Scientist: A tryptophan on a strand, beside a glycine-rich loop, marks this site on the DUF6416 domain-containing protein from Saccharomonospora. Our binder is a nanobody, numbered sequentially along its chain.

The target is: MFADDDPVWEQHSGGRGHRDRPEWRCPDDLALAETFYGTVRGRAKVFLDVLIDHPGILLGVTDLHHLTGEDAFGTRRSVAGVVSGLHRAHRDSGRRYPFHWWGGDFVCYGMKPGVAELFRRAREGGAA

The starting binder is: EVQLVESGGGLVQAGGSLRLSCVASGITIEYLPLAWYRQPPGNERDWVATIIRDYIRYADSVKGRFTVSRDNAKNTLYLQMNSLEPEDTATYYCWDNKNEIWGQGTLVTVSS

Predicted complex (target, then binder):
Amino acid sequence: MFADDDPVWEQHSGGRGHRDRPEWRCPDDLALAETFYGTVRGRAKVFLDVLIDHPGILLGVTDLHHLTGEDAFGTRRSVAGVVSGLHRAHRDSGRRYPFHWWGGDFVCYGMKPGVAELFRRAREGGAA
Amino acid sequence: EVQLVESGGGLVQAGGSLRLSCVASGITIEYLPLAWYRQPPGNERDWVATIIRDYIRYADSVKGRFTVSRDNAKNTLYLQMNSLEPEDTATYYCWDNKNEIWGQGTLVTVSS
Repeated sequence: MFADDDPVWEQHSGGRGHRDRPEWRCPDDLALAETFYGTVRGRAKVFLDVLIDHPGILLGVTDLHHLTGEDAFGTRRSVAGVVSGLHRAHRDSGRRYPFHWWGGDFVCYGMKPGVAELFRRAREGGAA
Repeated sequence: EVQLVESGGGLVQAGGSLRLSCVASGITIEYLPLAWYRQPPGNERDWVATIIRDYIRYADSVKGRFTVSRDNAKNTLYLQMNSLEPEDTATYYCWDNKNEIWGQGTLVTVSS
């Protein structure tokens, strides 16, 4: 498990959404997180839930497949398709994505423990 | 300037071993997401292994035969290749995923 201040979080694959937007803050962004989480549906929500439940852990495509039992997480391309379902929620949030990713031919995803706690609270208390 | 320089390639007989090195400069590799790729002659570049701090994954074709390691003091990434097969013949590259930088590559030739 990587702590919130681990340098690894600054080494993720670069993305325009991460550079130009503020990070999610626990607890200050709880209302935004509730809206984000409530907007996301289907397999994209399953993806979020897996990250929320594995704070600070990097998860590759194979890990996502095993944890969910869903073929939608069986390949790099299929996971990228699932993640695209977060686009609207991300666009409307004004925040970075609530997770980090490392790209190329090997793909993995991770959520900082503090962001995972924020979204865990949003999931438990929110009605979006 | 960030640079990655591979070395240690050469000619080896099937069943043999080689250790490749990737020396980084301009960055500290301890937390850096690094990977080994290989390009067989006349083919596309294939993923071999990834290391992100303590997170390590291998392509199925090399599991159990190849081992990635890192020496933070020397700022060097290693690929130990054992039980080499002719199919392992390729130019091997180290890849910095954050900066999207390739090394120049080192050729490994495995003869029957």

Colleague: All structures and binding effects here are computed, with no experimental measurements. The starting design has no reliable placement on the target.

Scientist: If we introduce R53K/Y55I into the binder's CDR2, should we expect improvement?

Colleague: No, expect a decline. Both positions lose bulk, but neither version docks convincingly, so contacts cannot say why.

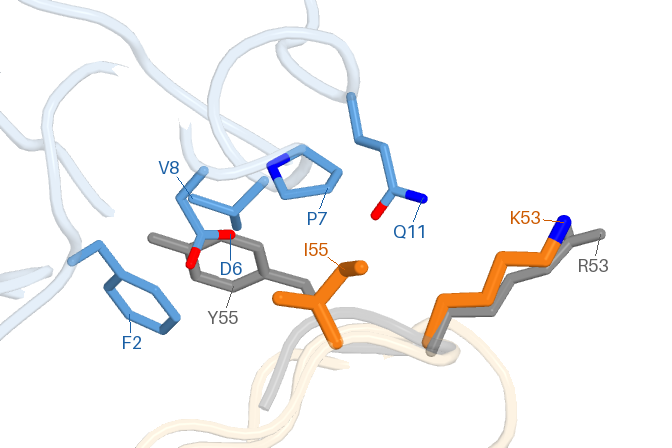
R53K/Y55I near target F2, D6 and Q11, with the old binder overlaid on the new pose; old side chains are gray, new ones orange and target residues blue. Only one of the repeated predictions is pictured each time, with dashes for its possible hydrogen bonds; the text counts only contacts that most of the models share.

Scientist: What would you expect R53M/K98S to do to binding?

Colleague: Probably weaken it. CDR2 and CDR3 each lose a positive charge, and the placement remains uncertain.

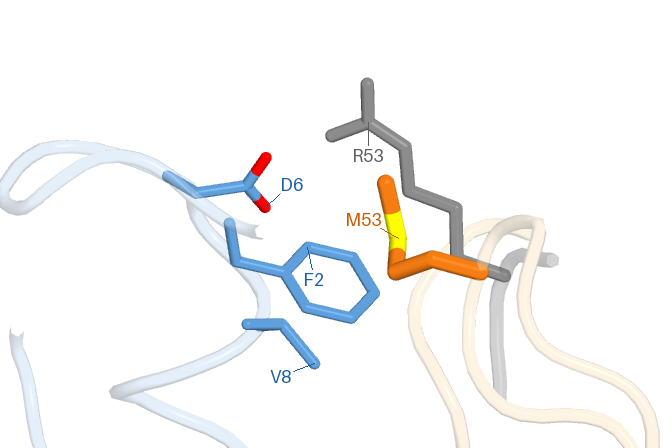
R53M with target F2, D6 and V8.

Scientist: Does T50H/N97S bind more or less avidly than the running best?

Colleague: Less avidly, by prediction. A ring enters CDR2 and a CDR3 side chain shortens, without settling the pose.

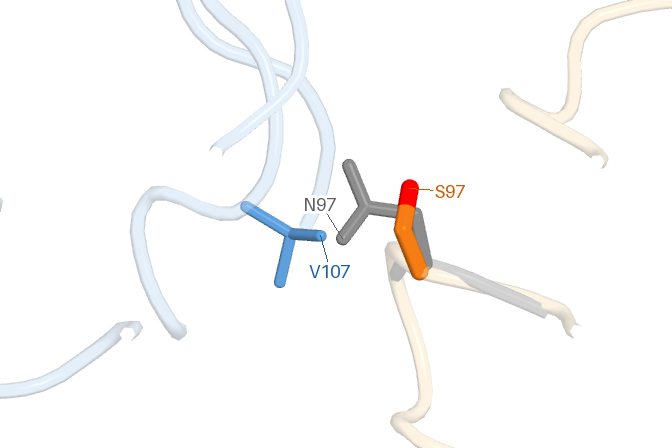
N97S with target V107, the old binder overlaid on the new pose.

Scientist: Is P33L/R57Y a stronger binder or a weaker one?

Colleague: A weaker one, as modelled. CDR1 loses a rigid proline and CDR2 swaps a charge for a ring, but no trustworthy interface appears.

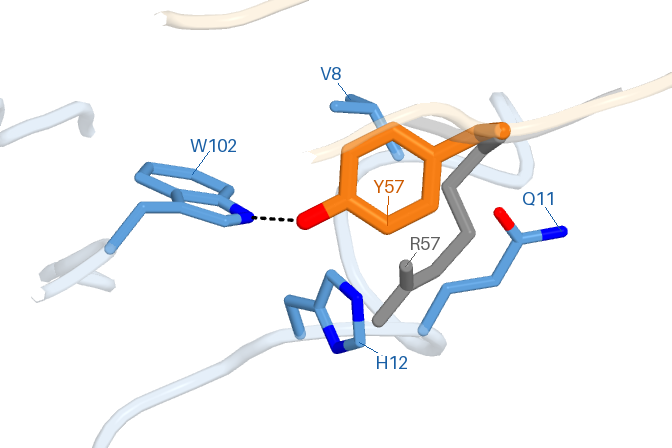
R57Y with target V8, Q11, H12 and W102, the old binder overlaid on the new pose.

Scientist: Could Y55I/K98T give a tighter hold?

Colleague: No, a looser hold is predicted. Both replacements are smaller and branched, and again there are no dependable contacts to interpret.

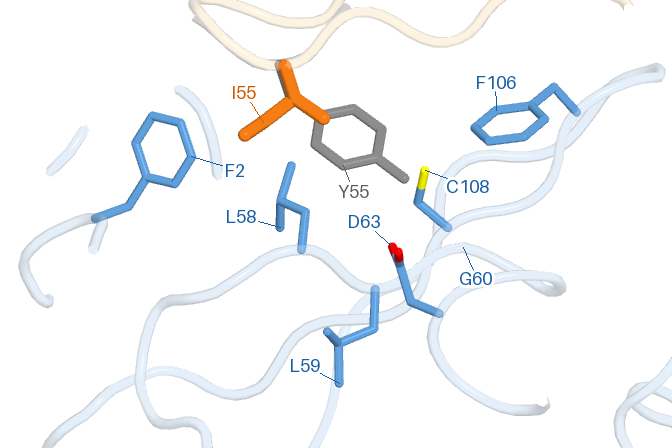
Y55I with target F2, L58 and C108.

Scientist: Predict the consequence of R57Y/N97W for target engagement.

Colleague: Probably weaker engagement. Adding aromatic surface to CDR2 and CDR3 leaves the docking unresolved, so the starting design remains the running best.

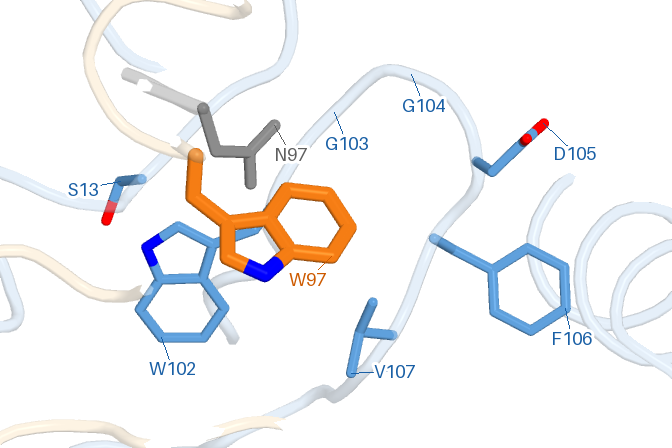
N97W with target S13, W102 and G103.

Scientist: Should we expect Y31A/R57F to improve the binder?

Colleague: Yes, a large improvement is expected, and a credible pose emerges. Binder F57 lies against target L58, G60, V107 and C108, a largely nonpolar patch that plausibly suits phenylalanine better than arginine. In CDR1, A31 just grazes target Q11, though removing its ring may matter too. Both mutations carry forward.

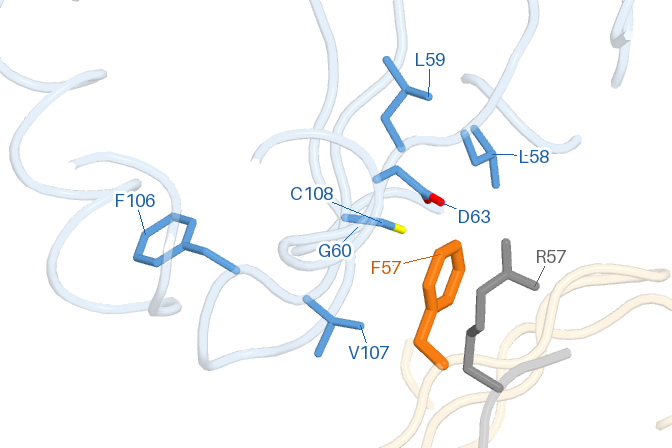
R57F with target L58, G60, V107 and C108.

Scientist: What should P33Q/Y55T do to binding strength?

Colleague: Probably weaken it. Binder P33 rests against target Q11 and W102, while glutamine keeps only W102. Binder Y55 covers target F2 and L58, and threonine has no lasting contact. Either loss could be responsible.

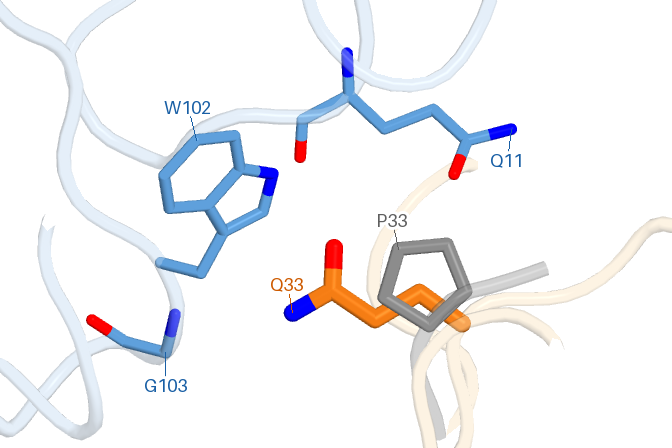
P33Q with target Q11, W102 and G103.

Scientist: Is L32S/K98T more or less avid than the running best?

Colleague: More avid, the prediction says, so this step gives the new running best. In CDR1, serine gives up leucine's faint touch on target Q11, while binder T98 leans on Q11 as lysine does. The contacts do not explain the gain.

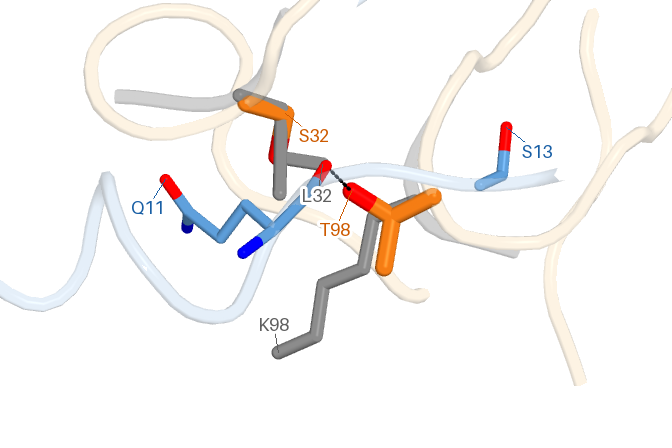
L32S/K98T with target Q11 and S13.

Scientist: Which describes T50F/R53Y, stronger or weaker?

Colleague: Much weaker, by prediction. Binder F50 reaches beyond threonine's contact with target V107 to W102, G103 and C108. Binder Y53 keeps target F2 and adds V8, but forfeits arginine's salt bridge to D6. Other contacts form, while binder P33 leaves W102 and T98 leaves Q11. The extra bulk apparently cannot repay those losses.

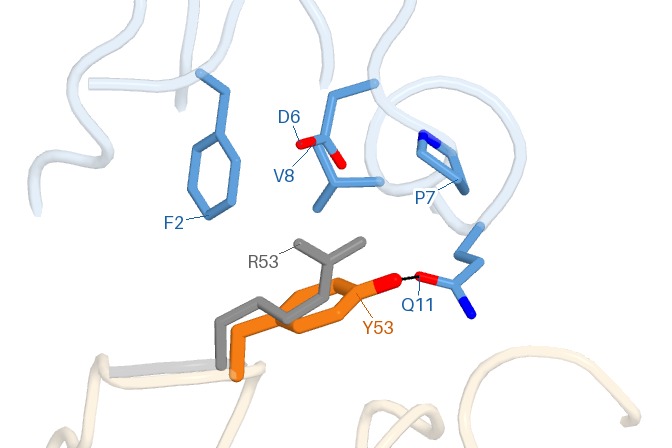
R53Y with target F2, D6 and V8.

Scientist: Could F57L/E100Y tighten the hold?

Colleague: No, a far looser hold is predicted. Binder L57 retains target G60, V107 and C108 but misses L58. In CDR3, where E100 has no stable partner, tyrosine meets target S13 and R16 and hydrogen-bonds to the S13 backbone. Leucine may cover the patch too poorly, although tyrosine could also be costly.

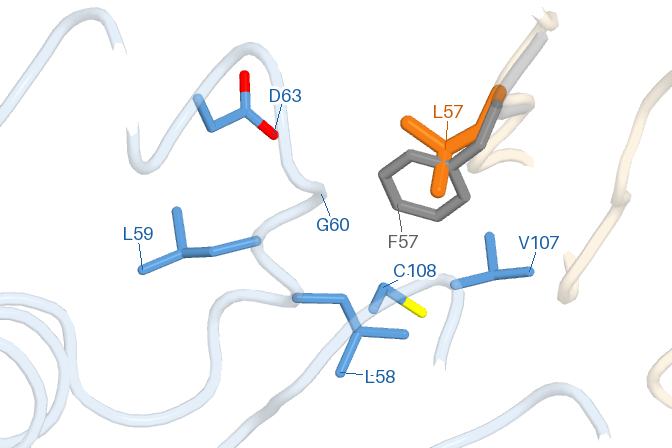
F57L with target L58, G60, V107 and C108.

Scientist: What follows for engagement from P33N/E100D?

Colleague: Probably weaker engagement. Binder N33 only brushes target Q11 and W102, where proline sits snugly, and D100 stays unengaged. Binder N97 and T98 also lose their Q11 contacts, suggesting that proline helps seat the neighbouring loop.

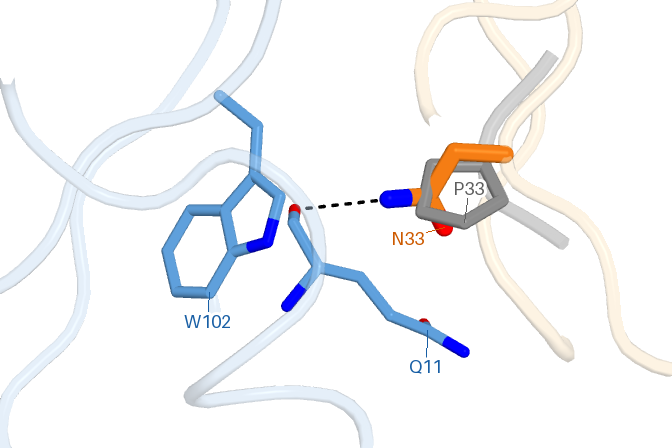
P33N with target Q11 and W102.

Scientist: If we introduce R53I/T98S, should the binder improve?

Colleague: No, expect a steep decline, with no reliable pose left. Isoleucine cannot reproduce binder R53's salt bridge to target D6, and serine lacks the methyl of T98, which lies against target Q11. The missing charge is a plausible cause, but it is not isolated.

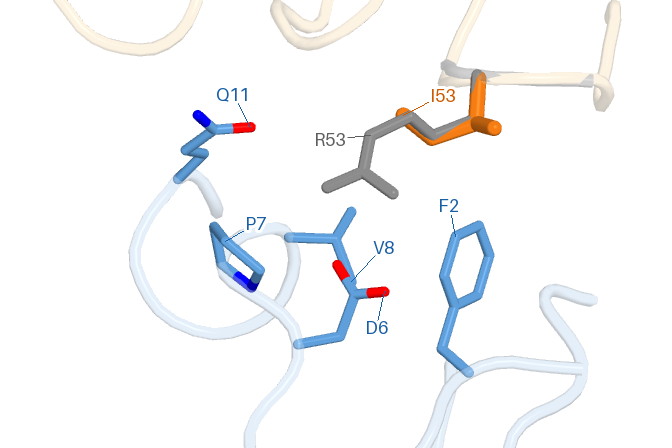
R53I with target F2, D6 and V8.

Scientist: What would you expect of F57Y/N97Q?

Colleague: Probably weaker binding. Binder Y57 keeps phenylalanine's contacts and adds a hydrogen bond to the target's L58 backbone. Binder Q97 preserves asparagine's bonds to target Q11, S13 and G103 and also meets W102. Yet binder P33 slips off W102 and T98 off Q11, so the larger side chains may unsettle the fit.

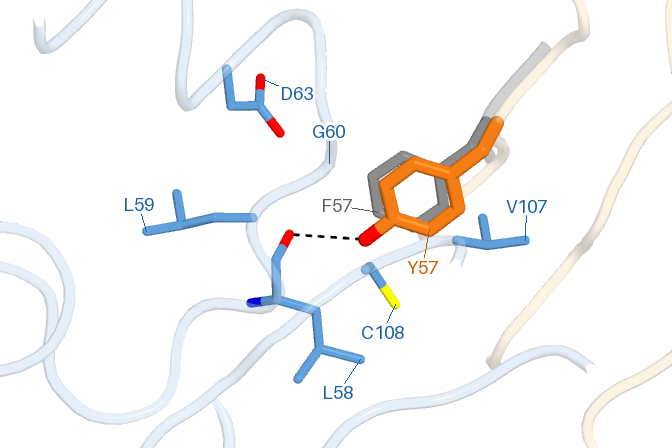
F57Y with target L58, G60, V107 and C108.

Scientist: Does N97E/E100S bind more or less avidly?

Colleague: More avidly, as computed, and both mutations join the running best. Binder E97 gives up asparagine's bond to the target's Q11 backbone but keeps bonds to S13 and G103, adds one to the S13 backbone, and nestles against H12, S13 and W102. The backbones of binder E97 and T98 now bond to target R16, which S100 skims. Glutamate's reach and hydrogen-bond acceptors seem to suit this loop, though serine may share the credit.

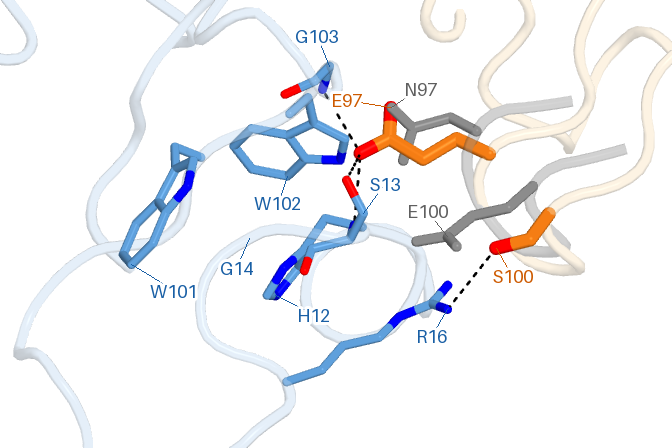
N97E/E100S with target H12, S13, R16, W102 and G103.

Scientist: Is A31Y/F57K stronger or weaker than the running best?

Colleague: Far weaker, in the model. Binder A31 now has a backbone hydrogen bond to target Q11, which tyrosine reduces to a light touch. Binder K57 trades the nonpolar patch for a salt bridge with target D63. Binder Y55 shifts from target F2 and I57 toward G60 and C108, and framework K63 loses its bond to target T62. The salt bridge seems poor compensation.

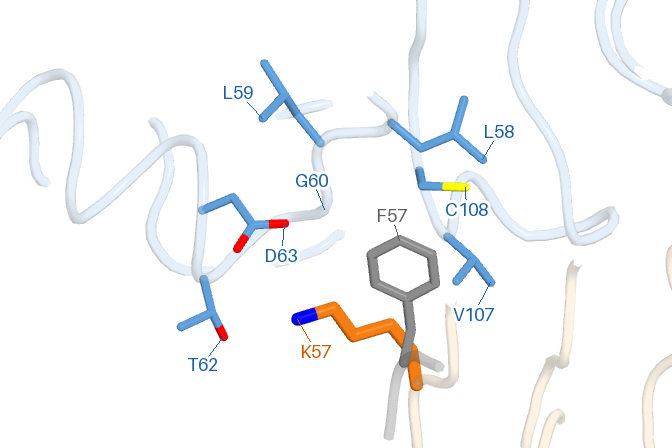
F57K with target L58, G60, D63 and V107.

Scientist: Could E97N/T98K grip the target more tightly?

Colleague: No, the predicted grip loosens. Binder N97 regains the target's Q11 backbone but loses the close fit with H12 and W102, and K98 hardly reaches Q11. Neither bonds to target R16. Since S100 stays, this supports a contribution from E97, T98 or both.

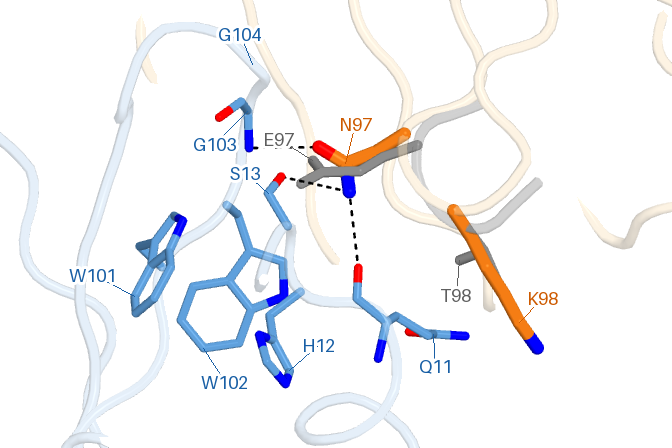
E97N/T98K with target Q11, H12, S13 and W102.

Scientist: What is your forecast for R53Y/E97D?

Colleague: Probably far weaker engagement, and the placement becomes uncertain. Tyrosine removes the binder's charge partner for target D6. Aspartate keeps glutamate's charge but may be too short to bond with target S13 and G103. Their effects cannot be separated.

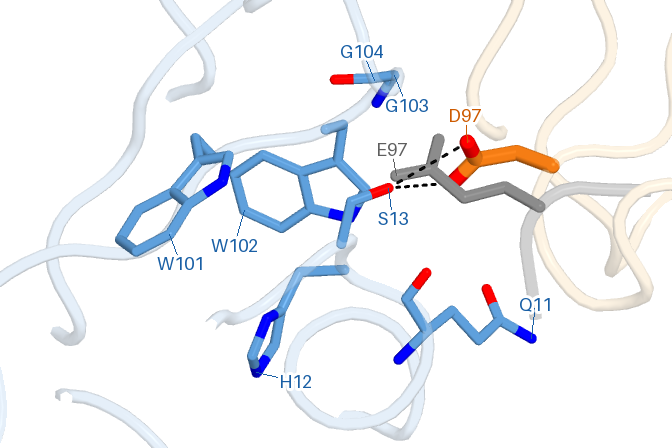
E97D with target H12, S13, W102 and G103.

Scientist: Should we expect I52F/T98Y to improve matters?

Colleague: No, expect a large decline and no dependable pose. In CDR2, binder I52 fits against target L58 and W102, while T98 touches Q11 and bonds to R16. Rings may crowd either spot.

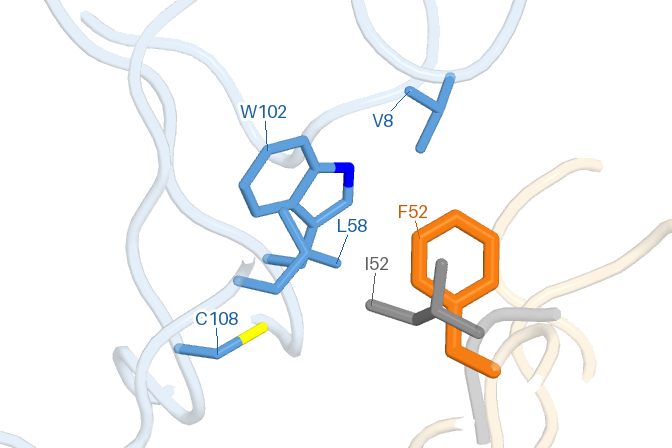
I52F with target V8, L58, W102 and C108.

Scientist: Which design is best overall?

Colleague: The one carrying Y31A/L32S/R57F/N97E/K98T/E100S. It has a confidently modelled interface and is predicted to bind far better than the start.

Its sequence is: EVQLVESGGGLVQAGGSLRLSCVASGITIEASPLAWYRQPPGNERDWVATIIRDYIFYADSVKGRFTVSRDNAKNTLYLQMNSLEPEDTATYYCWDETNSIWGQGTLVTVSS

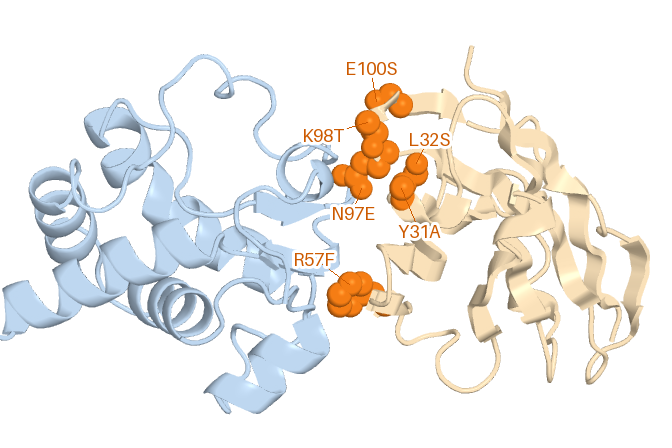
The final complex, with the target pale blue, the binder pale orange and side chains that differ from the start as orange spheres.

Scientist: What does this target want from a binder?

Colleague: The predictions favor nonpolar cover for its strands and adjoining loop. Binder F57 lies over target L58, G60, V107 and C108, with I52 against L58 and W102, P33 against Q11 and W102, and Y55 against F2, I57 and L58. Binder T50 and framework W47 meet target V107, and W95 meets G103.

On the polar side, they favor binder R53 opposite target D6, a glutamate at binder 97 bonding to target S13 and G103, and compact A31 and T98 beside target Q11.

Mutations come in pairs, so individual preferences remain inferences. Still, the predictions argue against replacing the binder's R53, P33 or F57, shrinking Y55, or putting rings at 50, 52 or 98. They also disfavor adding contacts at the expense of those already holding target Q11 and W102.